The target is an RNA polymerase sigma subunit from Myxococcota, possibly a single domain of it.

Target sequence: MFREQGPYAHRILRRLGVHPSDVDDAFQEVFVVIHRRLGELRRRDSLRAWVYGICIRVAARHRQIRNSSREVAAEEAAEPVDPTTPVESLSEKQAREVLHTILDQLDEDKRAVFVLFELEQLEMHEVAQSLEVPVPTAYSRLRAARAEVDEAVRRYRARKEFK

Starting binder sequence: MSFADLSPDEQREVLRSSPEGDQAKQALIRLRDEAETEEEEFEAFERFLELLDEARERAEREARRRRRRRRR

All structures and binding outcomes described here are computed predictions rather than measurements.

## Mutant 1: F42M

The replacement F42M in the binder's third helix ranks about level with the starting design. Methionine rests against target V98, L99 and Y156, as phenylalanine did, suggesting that this patch accepts a flexible hydrophobic chain as well as a ring. The starting sequence remains the working design.

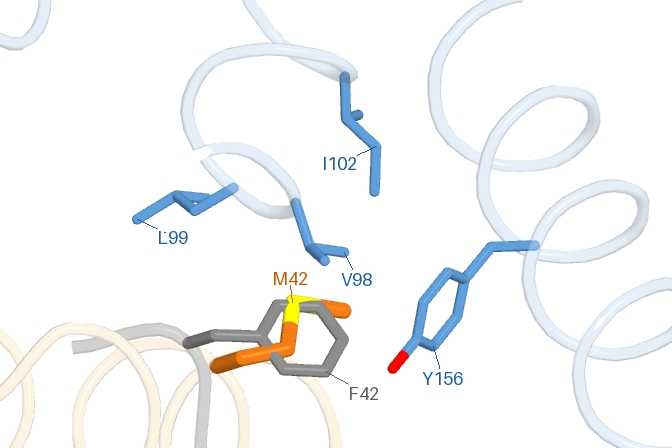
F42M beside target V98, L99, I102 and Y156, with the old side chain gray, the new one orange and target residues blue. Dashes in these pictures mark polar contacts in a single prediction; the text counts only contacts that most of the models share.

## Mutant 2: D9K

D9K, in the first helix, is predicted to diminish binding and is dropped. The aspartate only grazes target F117, E123, M124 and Y139, and the lysine mutant cannot be placed reliably on the target. Such light contacts leave the cost of reversing the charge unexplained.

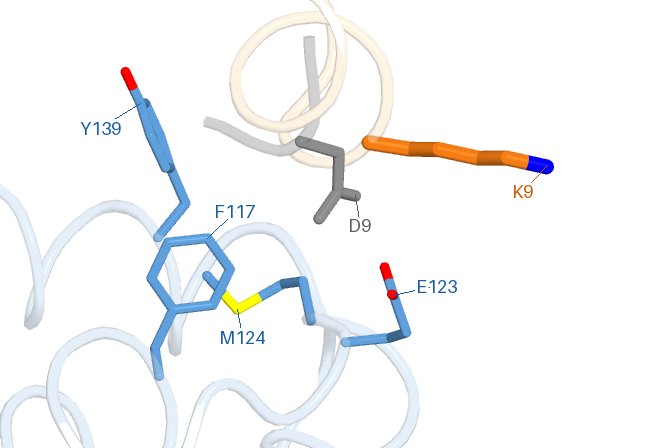
D9K near target F117, E123, M124 and Y139.

## Mutant 3: R12W, R16Q, L49Y

Together, R12W, R16Q and L49Y score far below the working design and are discarded. No dependable complex is predicted. Binder R16 and L49 had only marginal contacts, whereas R12 hydrogen-bonded to the backbone of target F117, Q121 and L122. Tryptophan is unlikely to reproduce that network, although the three effects cannot be separated.

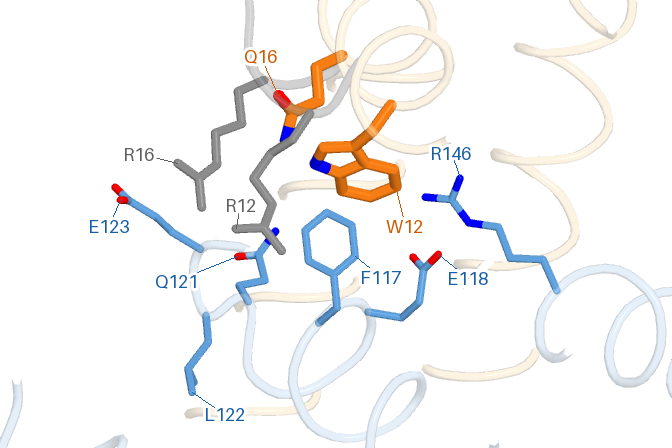
R12W and R16Q with target F117, Q121, L122 and their neighbors.

## Mutant 4: A35E, F42R

With A35E and F42R, the binder ranks much lower, so neither is kept. Its position on the target becomes uncertain. Binder A35, in a loop, had a backbone hydrogen bond to target R11, while F42 lay against target V98, L99 and Y156. A charge in that hydrophobic patch is plausibly costly, but A35E may contribute.

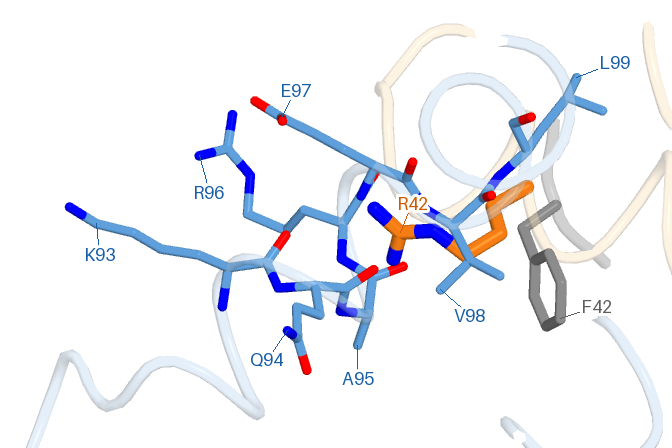
F42R laid onto the earlier design's pose, beside target K93 through L99.

## Mutant 5: S7T, E38D

The pair S7T and E38D is predicted to boost binding and enters the working design. Threonine, with its extra methyl group, settles against target Y139, which serine only brushed. In the third helix, the shorter aspartate gives up glutamate's salt bridge to target R14, but hydrogen-bonds to the backbone of target E97 and no longer crowds that residue's negative charge. Either replacement could account for the gain.

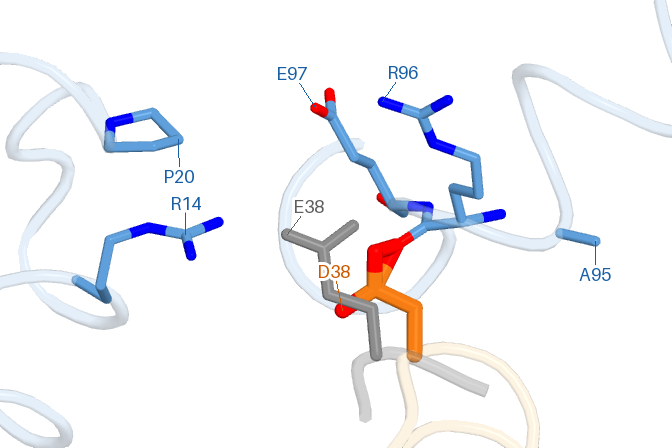
E38D near target R14, R96 and E97.

## Mutant 6: F48R

F48R is predicted to diminish binding sharply and is rejected. The mutant has no trustworthy placement, although the original ring in the third helix scarcely reaches target E118. An arginine near that glutamate might look attractive, but the phenylalanine may be needed to support the binder's own fold.

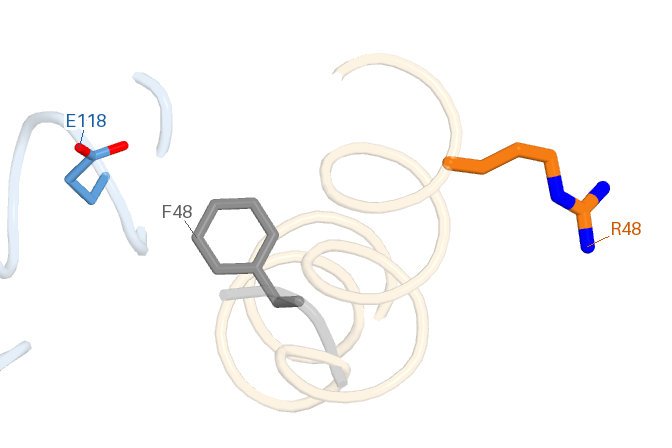
F48R laid onto the earlier design's pose, next to target E118.

## Mutant 7: F48L

F48L ranks lower, and phenylalanine stays. Leucine skims target E118 just as the ring did, and binder L31 gains contact with target L119, so the interface offers no clear explanation. The milder penalty than with arginine suggests that hydrophobic character supplies part of what this position needs.

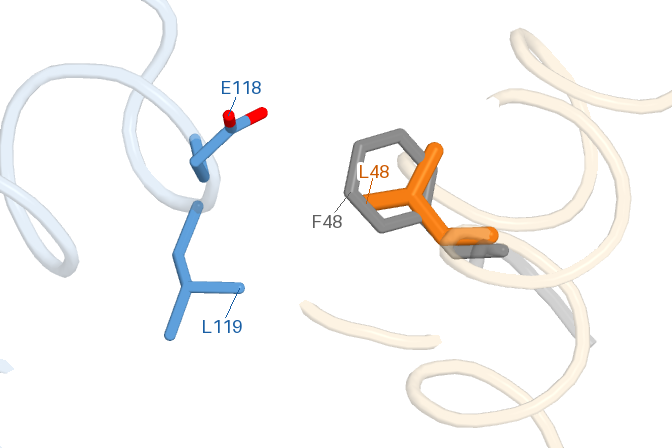
F48L with target E118 and L119.

## Mutant 8: L31I, F48V

Combining L31I and F48V gives a mutant that scores well below the working design and is set aside. No reliable binding geometry emerges. Binder L31, in the second helix, had leaned on target R15 and made a backbone hydrogen bond to it. Both new residues branch at the beta carbon, which helices tolerate less well, and valine shrinks position 48 further; either could matter.

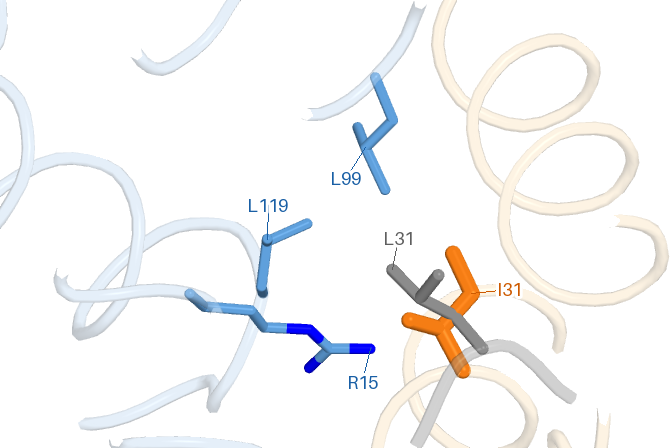
L31I near target R15, L99 and L119.

## Mutant 9: D9N

D9N ranks far lower and is not retained. In the working design, the aspartate now touches target M124 and hydrogen-bonds to its backbone. Asparagine keeps the bond, so the contacts hardly account for so large a drop. Taken with D9K, the result suggests that the negative charge matters.

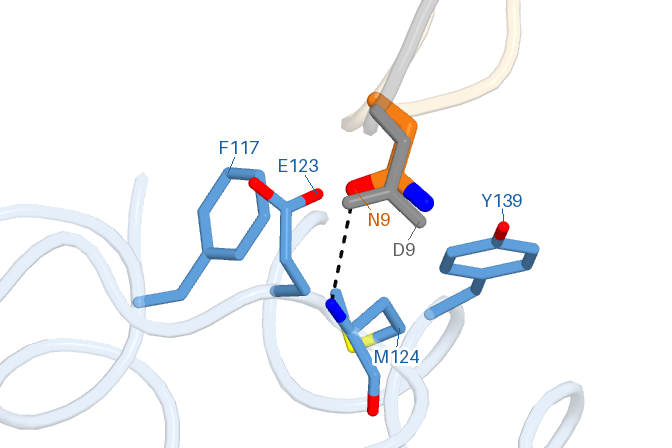
D9N beside target F117, E123, M124 and Y139.

## Mutant 10: E46K

The third-helix replacement E46K scores below the working design, which keeps glutamate. Lysine still lies against target R157 but cannot form glutamate's salt bridge with it. Bringing a positive charge up to an arginine probably contributes to the penalty.

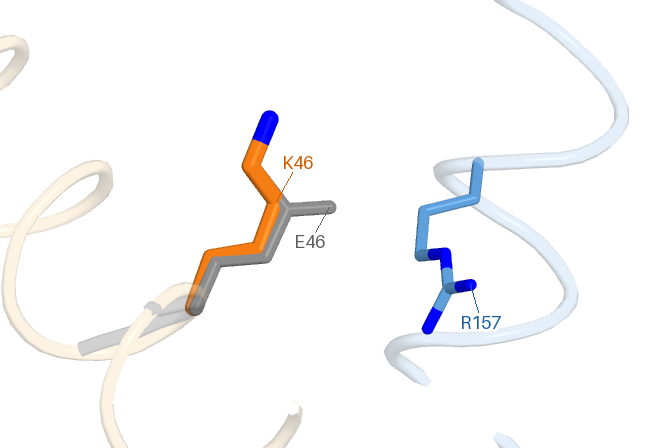
E46K next to target R157.

## Mutant 11: R12Q

R12Q is predicted to diminish binding greatly and is discarded. Glutamine retains contact with target F117 and a hydrogen bond to Q121, but loses arginine's bonds to the backbone of target F117, Q121 and L122. Binder R16 also loses its bond to target Q121. The shorter, neutral side chain appears unable to anchor the first helix to this stretch of the target.

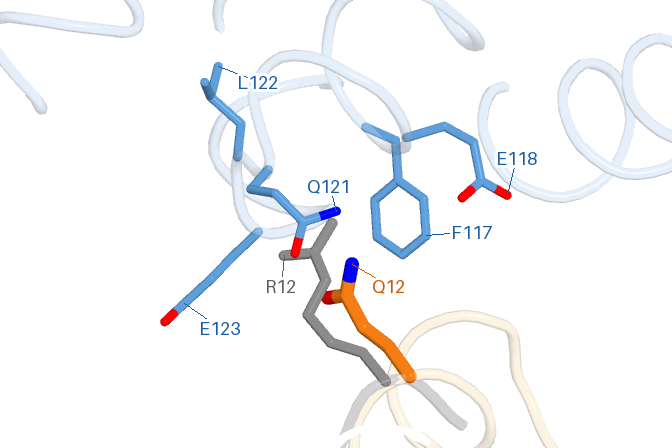
R12Q with target F117, E118, Q121, L122 and E123.

## Mutant 12: R12K

With R12K, the binder falls far below the working design in rank, and arginine stays. The complex cannot be modelled with confidence even though the charge is preserved. The site probably needs arginine's flat guanidinium group, which can donate hydrogen bonds to several backbone carbonyls at once.

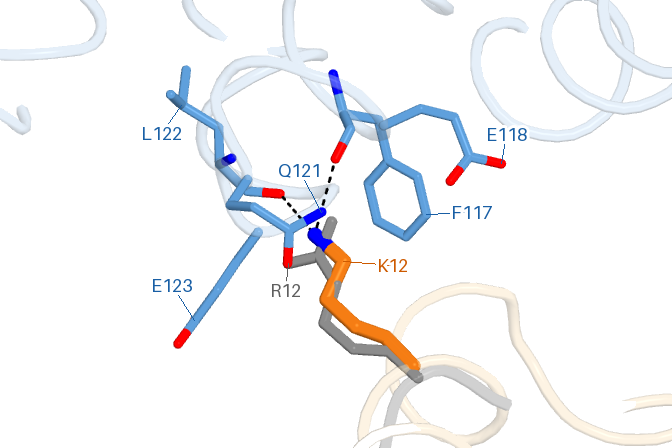
R12K with target F117, E118, Q121, L122 and E123.

## Mutant 13: L31F, E39R, D53I

The mutant carrying L31F, E39R and D53I ranks higher and becomes the working design. Binder F31 spans target R15 and L119, though leucine's backbone bond to R15 is gone. In the third helix, position 39, formerly just brushing target A95, makes a backbone hydrogen bond to target E92. Binder I53 meets target D150 and V153, where aspartate had no stable contact and may have been repelled by D150. Added hydrophobic contact may outweigh some losses elsewhere, but no single replacement can be credited.

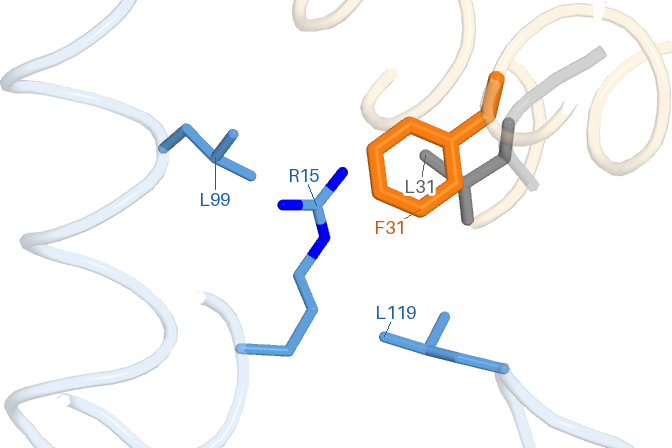
L31F beside target R15, L99 and L119.

## Mutant 14: F31Q

F31Q scores far below the new working design and is dropped. The predicted arrangement becomes unreliable. The ring had covered target R15 and L119, and a polar amide is probably a poor partner for the leucine and for the hydrocarbon stem of the arginine.

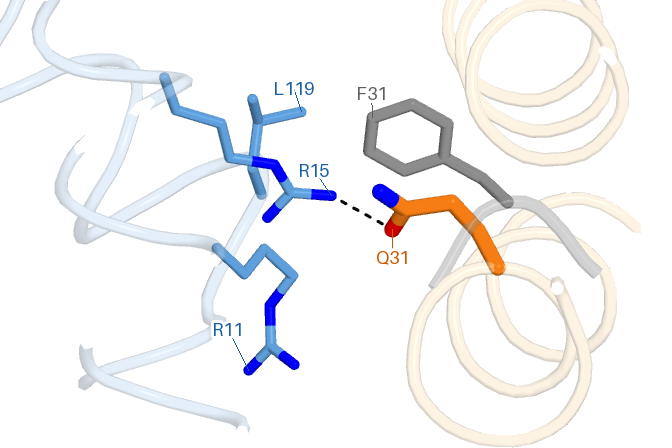
F31Q near target R11, R15 and L119.

## Mutant 15: R32Y

R32Y, in the second helix, is predicted to diminish binding and is not adopted. Tyrosine removes a like-charge pairing with target R11, makes a backbone hydrogen bond to it, and also bonds to target E120. These apparent gains do not explain the outcome, though binder E50 does lose contact with target R157.

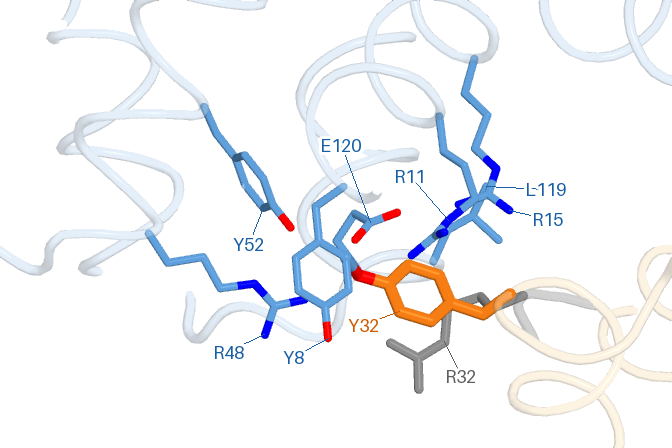
R32Y among target residues including R11, R15, L119 and E120.

## Mutant 16: Q11Y, E50Q

Q11Y with E50Q ranks much lower, and both are discarded. The binder finds no convincing placement. Its Q11, in the first helix, had hydrogen-bonded to target R146, and its E50, in the third, had formed a salt bridge with target R157. Disturbing either polar pairing could be responsible.

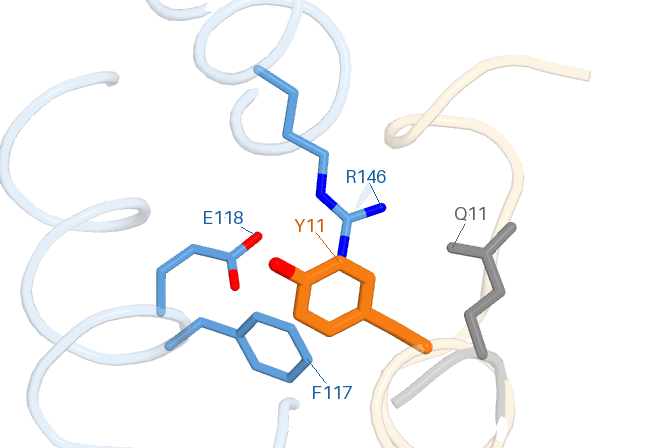
Q11Y laid onto the earlier design's pose, near target F117, E118 and R146.

## Mutant 17: Q11L, T37S

For Q11L and T37S together, the prediction is greatly diminished binding, so neither is kept. The docking is again uncertain. Leucine's side chain cannot hydrogen-bond to target R146, whereas serine keeps a hydroxyl in the loop where threonine bonded to target E92. This points toward binder Q11 as important, without isolating it.

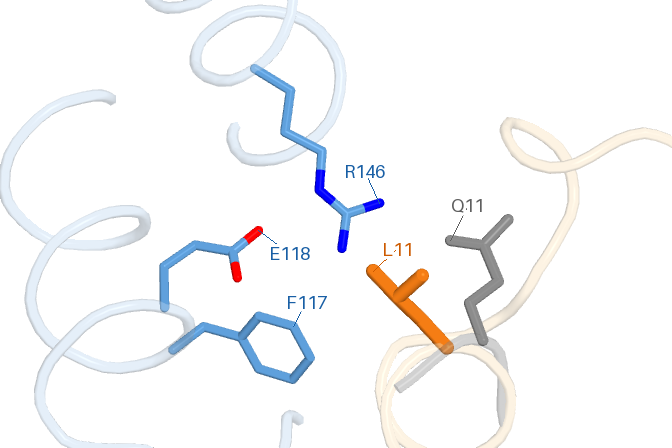
Q11L laid onto the earlier design's pose, near target F117, E118 and R146.

## Mutant 18: E46M

E46M scores above the working design and is carried forward. Glutamate at this stage touches target Y156 and forms a salt bridge with K160. Methionine gives up the bridge and lies across target I102, V153 and Y156. A long, uncharged chain seems to suit this hydrophobic surface better than either glutamate or lysine.

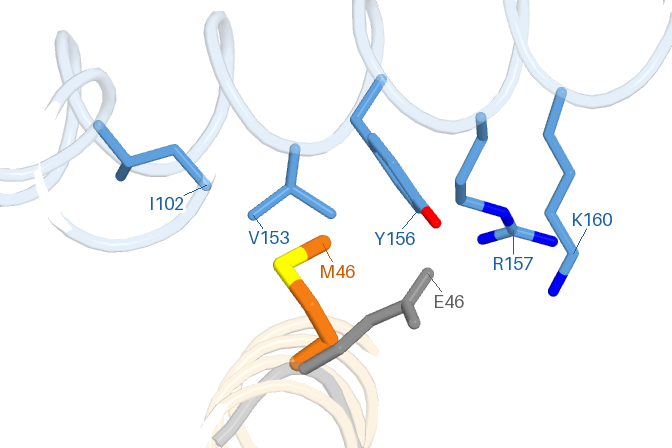
E46M with target I102, V153, Y156, R157 and K160.

## Mutant 19: T37G, F42W, M46I

T37G, F42W and M46I together rank lower, leaving the working design unchanged. Glycine loses threonine's faint contact with target E92. Tryptophan keeps target V98, L99 and Y156 but loses A95, and isoleucine reaches only Y156, leaving I102 and V153. Reduced hydrophobic coverage is a likely cause, though the individual shares are unknown.

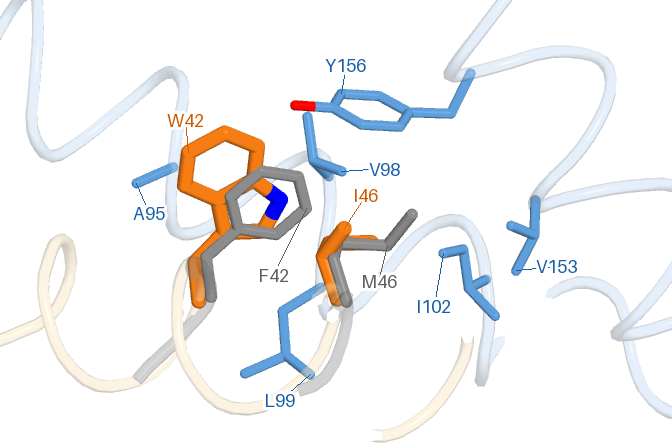
F42W and M46I with target A95, V98, L99, I102, V153 and Y156.

## What the predictions favor

The best design is mutant 18, which carries S7T, L31F, E38D, E39R, E46M and D53I. It ranks far above the start, and its interface is predicted with confidence.

Final binder sequence: MSFADLTPDEQREVLRSSPEGDQAKQALIRFRDEAETDREEFEAFMRFLELLIEARERAEREARRRRRRRRR

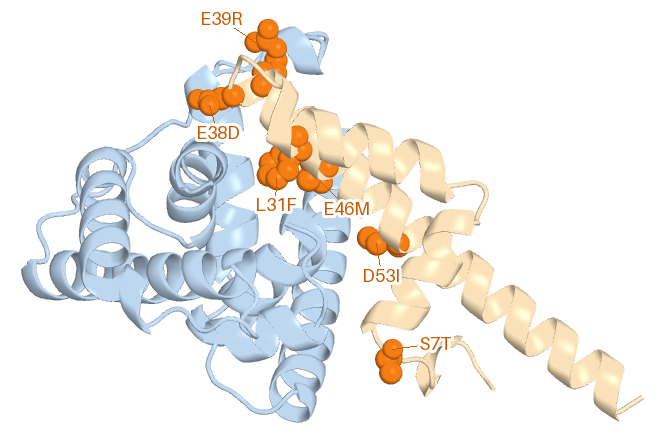
The final complex, with the target pale blue, the binder pale orange and side chains that differ from the start as orange spheres.

In the binder's first helix, the predictions favor precise polar chemistry: R12 against the backbone of target F117, Q121 and L122, D9 at target M124 and, less certainly, Q11 at target R146. Binder P8 adds nonpolar contact with target F117, M124, Y139 and L142.

Elsewhere they largely favor hydrophobic side chains. Binder L28 and F31 cover target L119, while F42, F45, M46, L49 and I53 line the surface that includes target V98, L99, I102, V149, V153 and Y156. Position 42 also accepts methionine, and position 48 prefers phenylalanine. Salt bridges border this surface, including binder R39 with target E92 and binder E41 with target R14 and R15.

The predictions argue against even conservative replacements of binder R12 or D9, a polar residue at 31, a positive charge at 46 or 48, and probably any charge at 42. At position 46, hydrophobic contact is favored over a salt bridge, and at position 32, extra hydrogen bonds alone bring no predicted gain.